Antibody Fv designs against the Thoeris anti-defense 2-like domain-containing protein

Target sequence, whose residues carry no prefix below: MNIGEAIQALKSGKRVTREGWNGRGMFLILAGGYKVKKADLRAGGPINAEFLESRGLEEMEILPHIDMWTVNAHGRQAYLPGWLASQTDMLSEDWMIVE

Starting Fv, with heavy (H:) and light (L:) chains each numbered sequentially: VH: EVQLVQSGAEVKKPGASVKVSCKASGYTFTSYFSYWVRQAPGQGLEWIGEIFPSVGLKNFNEKFKSRATLTVDTSTSTAYLELSSLRSEDTAVYYCARNSMPEYWGQGTLVTVSS VL: DIQMTQSPSSLSASVGDRVTITCKASQNFFNNLAWFQQKPGKAPKGLIRSGSTLLSGVPSRFSGSGSGTDFTLTISSLQPEDFATYYCQQQSNTSSTFGQGTKVEIK

A model of the two together, with the target as the first chain:
Amino acid sequence: MNIGEAIQALKSGKRVTREGWNGRGMFLILAGGYKVKKADLRAGGPINAEFLESRGLEEMEILPHIDMWTVNAHGRQAYLPGWLASQTDMLSEDWMIVE
Amino acid sequence: EVQLVQSGAEVKKPGASVKVSCKASGYTFTSYFSYWVRQAPGQGLEWIGEIFPSVGLKNFNEKFKSRATLTVDTSTSTAYLELSSLRSEDTAVYYCARNSMPEYWGQGTLVTVSS
Amino acid sequence: DIQMTQSPSSLSASVGDRVTITCKASQNFFNNLAWFQQKPGKAPKGLIRSGSTLLSGVPSRFSGSGSGTDFTLTISSLQPEDFATYYCQQQSNTSSTFGQGTKVEIK
């Protein structure tokens, strides 16, 4: 698949990967696209109820975004909120649905 | 403007096959998963399978895998479900749907299997 | 296959009531859970995707929550037009399963 097809598969609730990532168990998933009420925010987080109150807001939108299940610098499985696509990723044609 | 228009109702005898069509309009047909669902009278929804036309990917509910065939005609933006070796318990309304945000559903096709 | 168990199978409620429907999966499927409304003689209508994302044009009284294997659809203030059967659907990368359905009856 190309990147366009991979994005459509993500929007269909599929997890996607590249051929070279699949052997390492790495994949992308679509997340976000909802609102969080001020009362539901974690105390002590960087965007918290006090911050929303200072802006006169009762809620905030979590925009749709792509997250990555990946491998960290120590070789351990990890979750990356907010995948940053490289030019190579965007132009690749080896995108596939995780099996 | 997105529309999924299905073929008309069918009456079949046990052992026959049926082919239901689903014509898509208002979107790039090949770029979306299409899936098929059926609903027997008074019963719940049952997923049959899906197809992603641009890459030819198909997935099936194991219950139907030996009897169901999913195909597409990209020149007419039409998906097809063929179900073979029909039984009376295959009597149901058959729906096609586009799998993405937002989903769109066809109007349904009643298939009646009676001896 | 991932089994989806909805509860209750039916319920009766009055206009204005808070209604809660639960859906339980036999295993994790990365929160790709949708909720549908179906009225008699009609195709299902999507309400929620990805466990909690409200679809366009769906009233804000509908909400979804949960993660992992346990998911909930909530109608905060039941309206007469909400008389319907509700289904959850999980979608894995290779298969999909609907719950058995929950019929909501208005008193």

All structures and binding effects described here were predicted by a model and are not experimental findings.

The first design, H:L57V with L:N93I, was strongly disfavored by the calculation. No reliable pose emerged. H:Leu57 had only grazed Ile97, whereas L:Asn93 in CDR-L3 had rested against Lys14, Arg15 and Ile97 and hydrogen-bonded to the backbone of Arg15 and Val98. Isoleucine's side chain cannot form such bonds, a plausible cause.

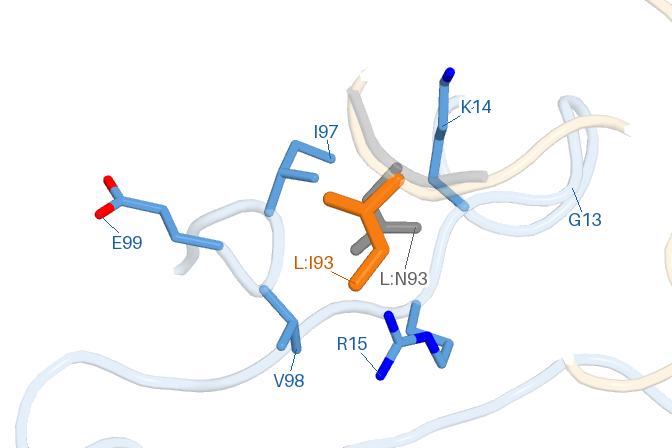
L:N93I overlaid on the parent pose near Arg15 and Val98, with the old side chain gray, the new one orange and target residues blue. Dashes in these pictures mark polar contacts in a single prediction; the text goes by what most predictions agree on, which may be fewer bonds.

H:F33Y with H:F52Y was expected to hurt, and the complex could not be placed with confidence. H:Phe33 in CDR-H1 had covered Ala9, Ser12, Lys14 and Ile97, and H:Phe52 in CDR-H2 had lain against Met1 and Glu5. An added hydroxyl may have lacked room or a partner at either site.

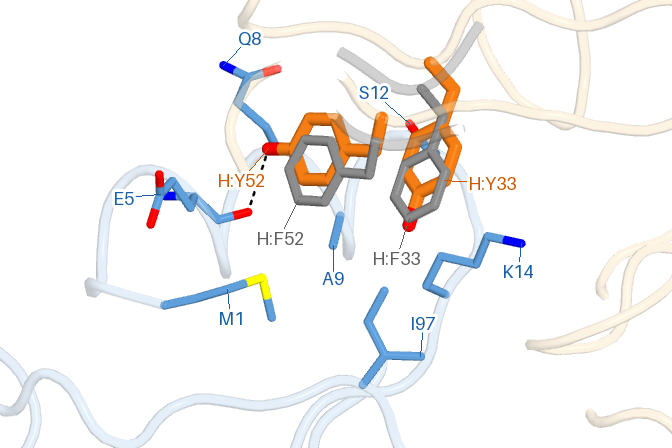
H:F33Y and H:F52Y with Met1, Glu5, Ala9, Ser12 and Ile97.

Pairing H:Y32F with L:F30Y was expected to reduce affinity. H:Tyr32 had touched Gln8, and L:Phe30 in CDR-L1 had leaned on Arg15 and Phe27. Without a dependable pose, the effects of removing one hydroxyl and adding another remained unexplained.

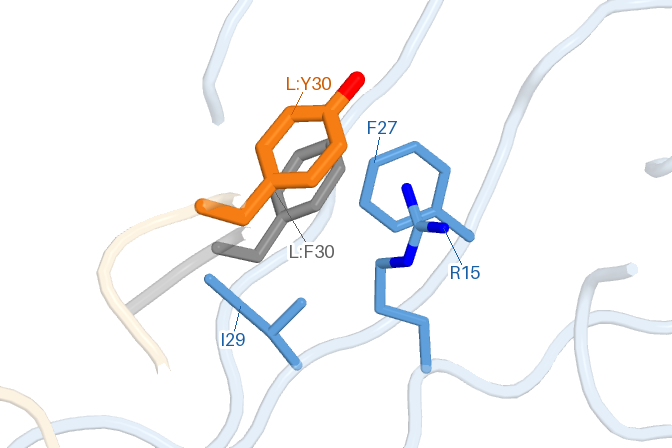
L:F30Y beside Arg15, Phe27 and Ile29.

H:Y32E and L:N32Q were together expected to enhance affinity, and this design became the parent sequence. H:Glu32 still touched Gln8, while the longer L:Gln32 stayed against Gly13 but lost its hydrogen bond to that backbone. H:Ser100 gained a backbone hydrogen bond with Ser12, H:Met101 met Ser12, and framework L:Arg49 bonded to the Lys11 backbone, although H:Phe33 left Ala9. The benefit may have come from closer seating around the end of the target's helix.

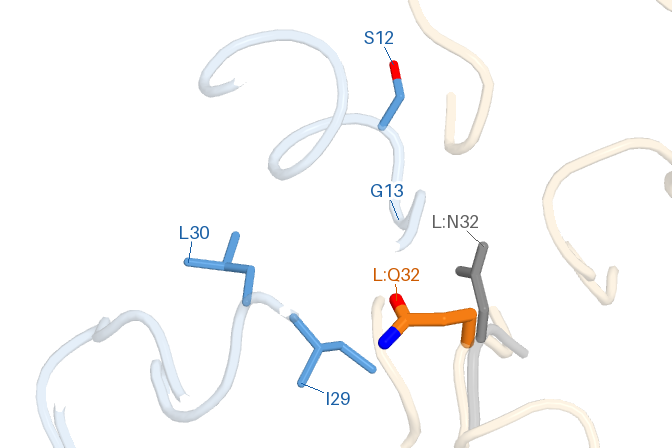
L:N32Q near Ser12, Gly13, Ile29 and Leu30.

The calculation disfavored L:Q32N with L:Q91N. L:Asn32 recovered the Gly13 bond, but the shortened L:Asn91 in CDR-L3 lost Lys14. The bonds from L:Arg49 to Lys11 and L:Thr53 to Gly33 also disappeared, apparently outweighing what was regained.

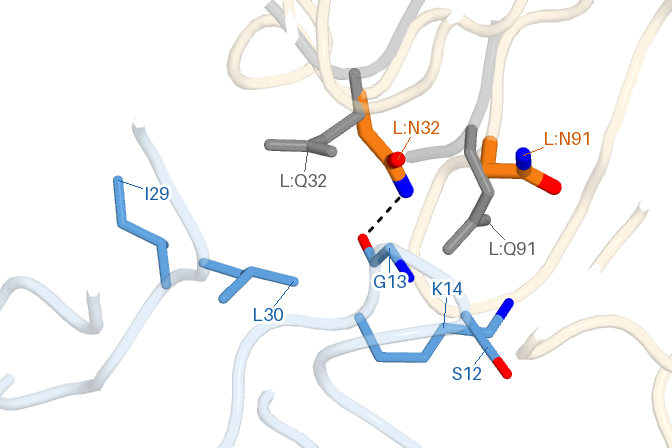
L:Q32N and L:Q91N around Ser12, Gly13 and Lys14.

L:F30W combined with L:N93S was expected to hurt. The bulkier tryptophan kept Arg15 and Phe27 but lost the parent's contact with Ile29. Serine preserved the hydrogen bonds of L:Asn93 but no longer nestled against Lys14, Arg15 and Ile97. Poorer packing was the likely cost, despite a new bond from L:Thr94 to Glu99.

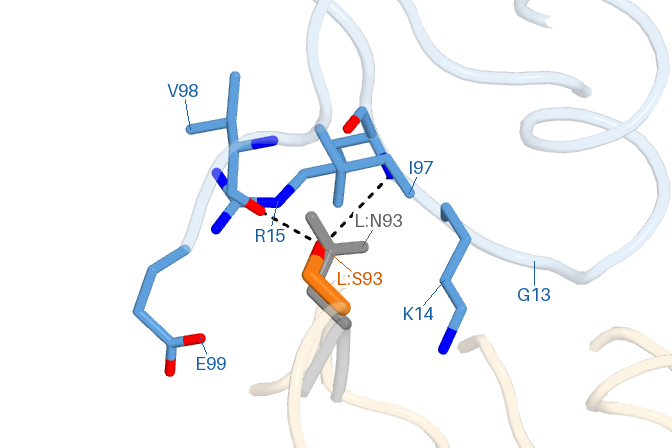
L:N93S beside Lys14, Arg15, Ile97 and Val98.

A design with L:F30Y and L:T53S was expected to reduce affinity. L:Tyr30 retained only Arg15, suggesting that the nonpolar strand residues Phe27 and Ile29 suited an unsubstituted ring better. In CDR-L2, L:Ser53 still bonded to the backbone of Gly32 and Gly33 but, lacking threonine's methyl, stopped packing against Gly33.

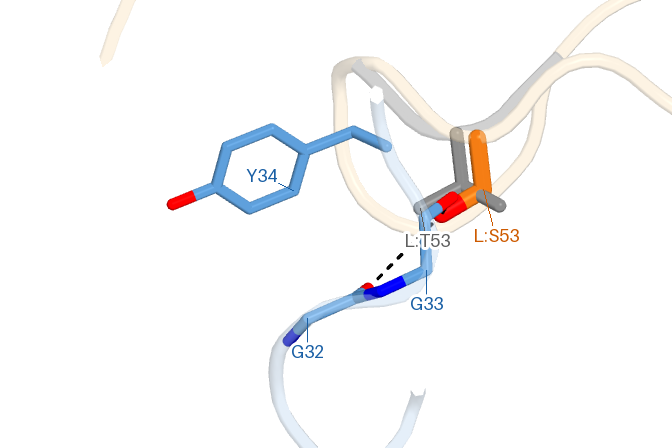
L:T53S next to Gly32, Gly33 and Tyr34.

H:S31T with H:E103D was favored by the calculation, and both edits were carried forward. In CDR-H1, H:Thr31 settled against Gln8, which the smaller serine had only brushed. H:103 in CDR-H3 had no lasting target contact with either acid. H:Met101 left Ser12 and L:Thr53 lost its Gly32 bond, so the contacts explained the gain only partly.

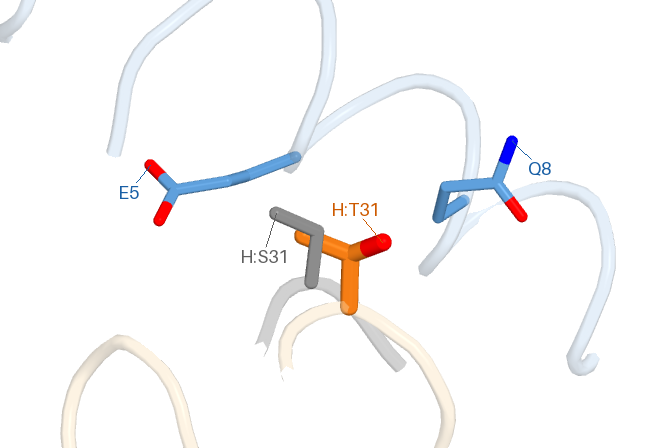
H:S31T near Glu5 and Gln8.

H:V55I and L:N93E were expected to reduce affinity sharply, and gave no trustworthy pose. H:Val55 had touched Met1, and isoleucine added bulk there. Glutamate at L:93 could not donate hydrogen bonds to backbone carbonyls as asparagine can, and may have brought negative charge too near Glu99.

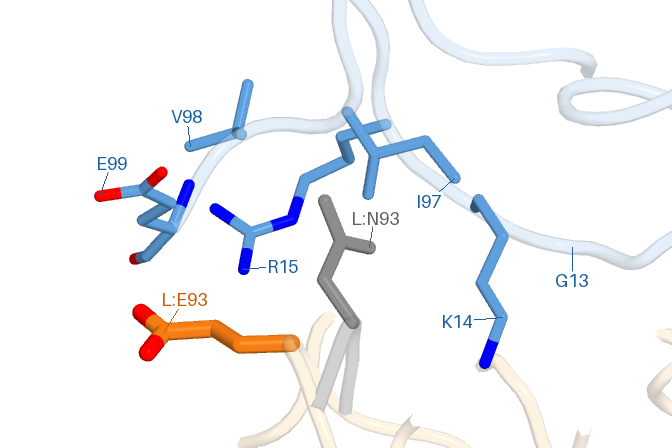
L:N93E overlaid on the parent pose near Arg15, Val98 and Glu99.

The combination of H:T31S, L:F30Y and L:N93F was heavily disfavored by the calculation, with the binding mode left uncertain. It removed the methyl near Gln8, put a hydroxyl on the ring facing Phe27 and Ile29, and replaced the backbone-bonding amide of L:Asn93 with a large nonpolar ring. Any of these could have contributed.

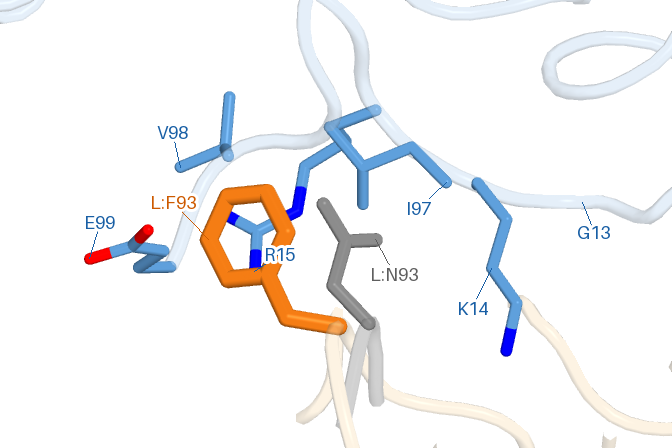
L:N93F overlaid on the parent pose near Lys14, Arg15 and Val98.

H:G56N, H:L57Y and L:Q91N were jointly expected to help, and all entered the parent sequence. In CDR-H2, H:56 remained clear of the target, and H:Tyr57 lay against Ile97 as leucine had. L:Asn91 packed less against Lys14 but kept the hydrogen bonds to it and to the Ser12 backbone, unlike in the design with L:Q32N, so its fit appeared to depend on context. L:Thr94 gained contact with Glu99 while H:Thr31 drew away from Gln8. No single edit could be credited.

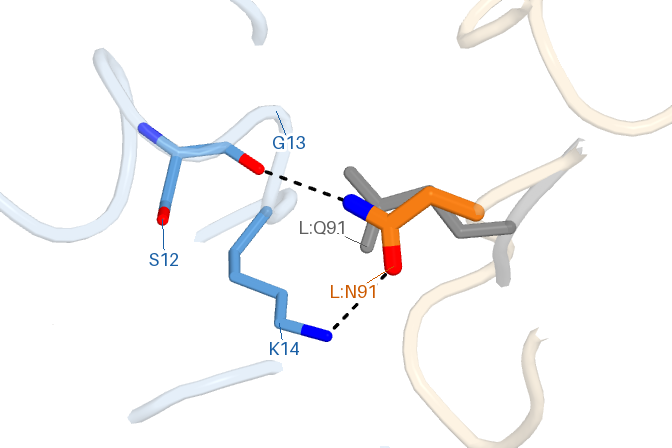
L:Q91N with Ser12, Gly13 and Lys14.

H:F52L with H:Y57R was expected to hurt. H:Arg57 formed a salt bridge with Glu99 and bonded to the backbone of Ile97 and Val98, but leucine lost the ring's contacts with Glu5 and Gln8. H:Ser54 also released Glu5, and H:Ser100 traded Ser12 for Lys14. The looser hold on the helix seemed to outweigh the gains at the target's C-terminus.

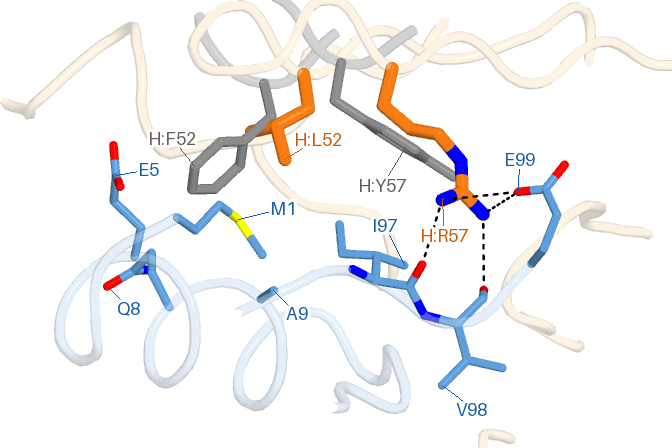
H:Y57R and H:F52L among Glu5, Gln8, Ile97, Val98 and Glu99.

For H:F52H and L:T94D, a large reduction in affinity was expected. The smaller, more polar histidine found no stable contact, and the bonds from H:Ser54 to Glu5 and H:Ser100 to Ser12 again vanished. L:Asp94 scarcely reached Glu99, where threonine had rested, perhaps because the acids repelled each other.

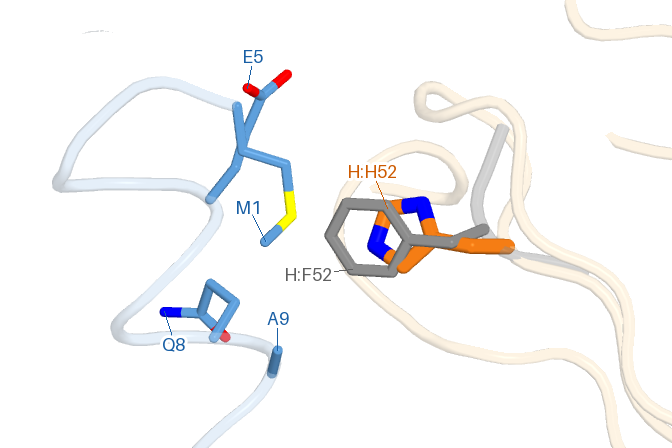
H:F52H near Met1, Glu5, Gln8 and Ala9.

H:S100T with L:S52N was disfavored by the calculation. H:Ser100 in CDR-H3 had fitted closely against Ser12, bonding through backbone and side chain. The branched threonine was left bonding only to the Ser12 backbone, and H:Asn99 lost its bond to Lys11. Closer contact between L:Asn52 and Tyr34 apparently did not compensate.

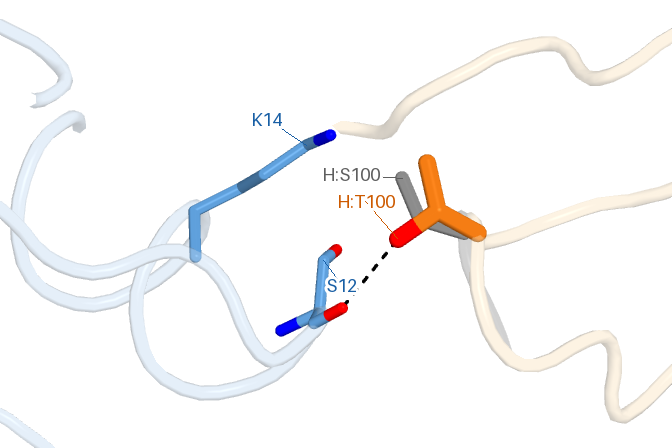
H:S100T beside Ser12 and Lys14.

H:F52Q plus H:S54D was expected to hurt badly. Glutamine did not replace the ring's packing on Glu5 and Gln8. H:Ser54 had hydrogen-bonded to Glu5, whereas aspartate put a like charge beside it, a probable source of repulsion.

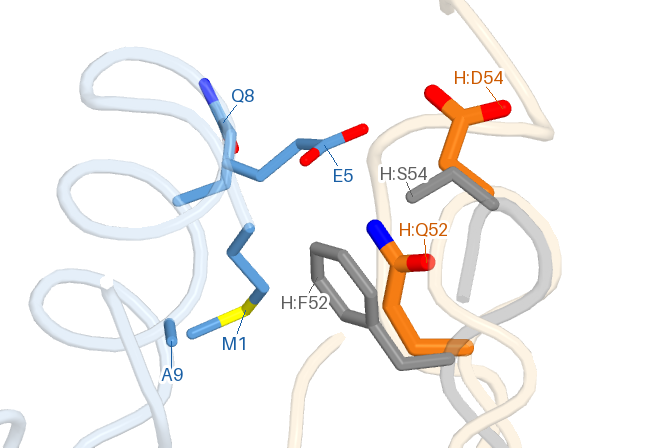
H:F52Q and H:S54D near Glu5 and Gln8.

The calculation strongly disfavored H:T31S, H:S100Y and L:N93F together, and settled on no convincing pose. H:Thr31 had been only marginally in contact. More plausibly, the large rings disrupted the close polar fits of H:Ser100 at Ser12 and L:Asn93 at Arg15 and Val98.

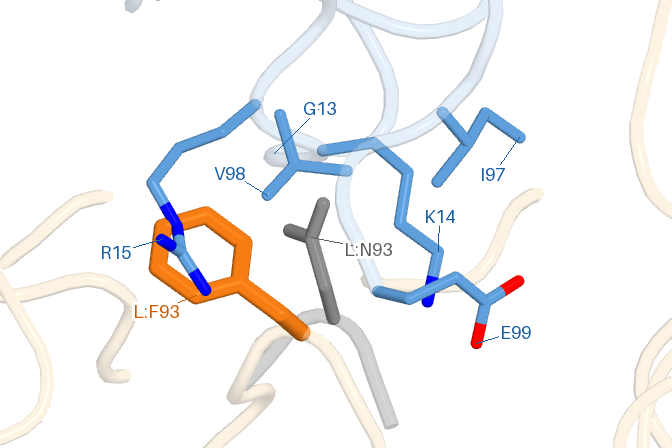
L:N93F overlaid on the parent pose near Arg15, Ile97 and Val98.

H:S54P, L:R49Q and L:N93R were expected to reduce affinity greatly. Proline touched Glu5 but had no hydroxyl to bond with it, L:Gln49 lost the Lys11 backbone, and L:Arg93 made no sustained contact. L:Phe30 moved from Arg15 to Tyr79, suggesting that the Fv had shifted without these polar anchors.

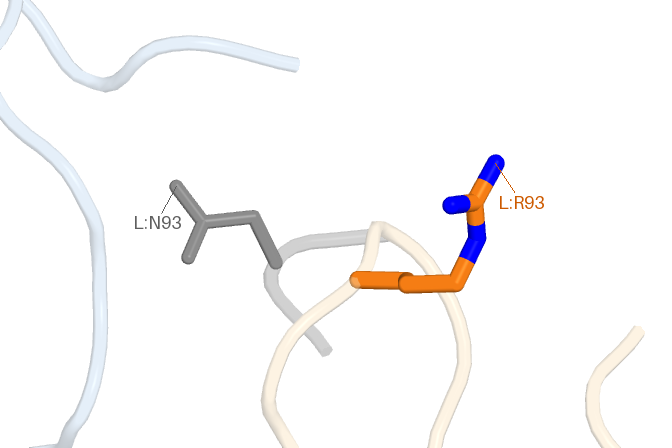
L:N93R with the parent binder overlaid on the new pose, and no target residue close enough to draw.

H:S100G with L:N91S was expected to hurt. Glycine kept the backbone bond with Ser12 but lost serine's side-chain contacts, and the shorter L:Ser91 held Ser12 but not Lys14. H:Asn99 also lost Lys11, and H:Phe33 left Ile97. Both replacements seemed too small to preserve the fit.

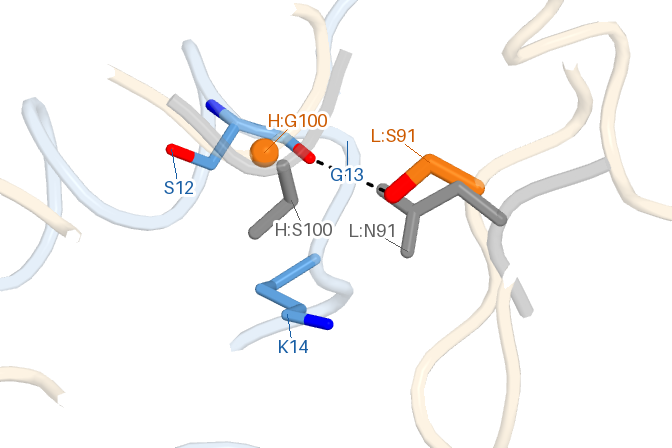
L:N91S and H:S100G around Ser12, Gly13 and Lys14.

The best design overall carried H:S31T, H:Y32E, H:G56N, H:L57Y, H:E103D, L:N32Q and L:Q91N. It was strongly favored over the start by the calculation, with a moderately confident interface.

Final sequence: VH: EVQLVQSGAEVKKPGASVKVSCKASGYTFTTEFSYWVRQAPGQGLEWIGEIFPSVNYKNFNEKFKSRATLTVDTSTSTAYLELSSLRSEDTAVYYCARNSMPDYWGQGTLVTVSS VL: DIQMTQSPSSLSASVGDRVTITCKASQNFFNQLAWFQQKPGKAPKGLIRSGSTLLSGVPSRFSGSGSGTDFTLTISSLQPEDFATYYCQQNSNTSSTFGQGTKVEIK

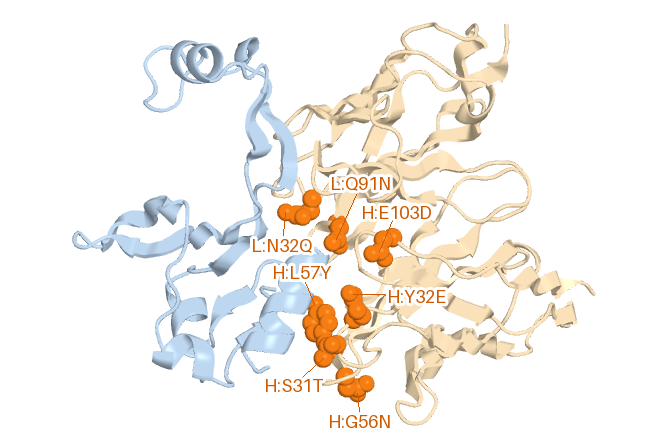
The final complex, with the target pale blue, the binder pale orange and side chains differing from the start as orange spheres.

The predictions favored a binder that combined aromatic packing with short polar side chains. Phenylalanine suited H:33 over Ala9, Ser12, Lys14 and Ile97, H:52 against Glu5 and Gln8, and L:30 against Arg15, Phe27 and Ile29, while H:Tyr57 covered Ile97. The end of the helix and the following loop were held by H:Asn99, H:Ser100, L:Asn91 and L:Arg49, with L:Gln32 against Gly13 and H:Glu50 forming a salt bridge to Lys14. L:Asn93 bridged the backbone of Arg15 and Val98, and hydroxyls at H:54 and L:53 served Glu5 and Gly33.

Designs were disfavored when they replaced those phenylalanines or L:Asn93, enlarged or shrank H:Ser100, or placed acids facing Glu5 or Glu99. Because edits were always combined, these preferences remained inferences, best supported at L:93, H:52, L:30 and H:100, where several different replacements were tried.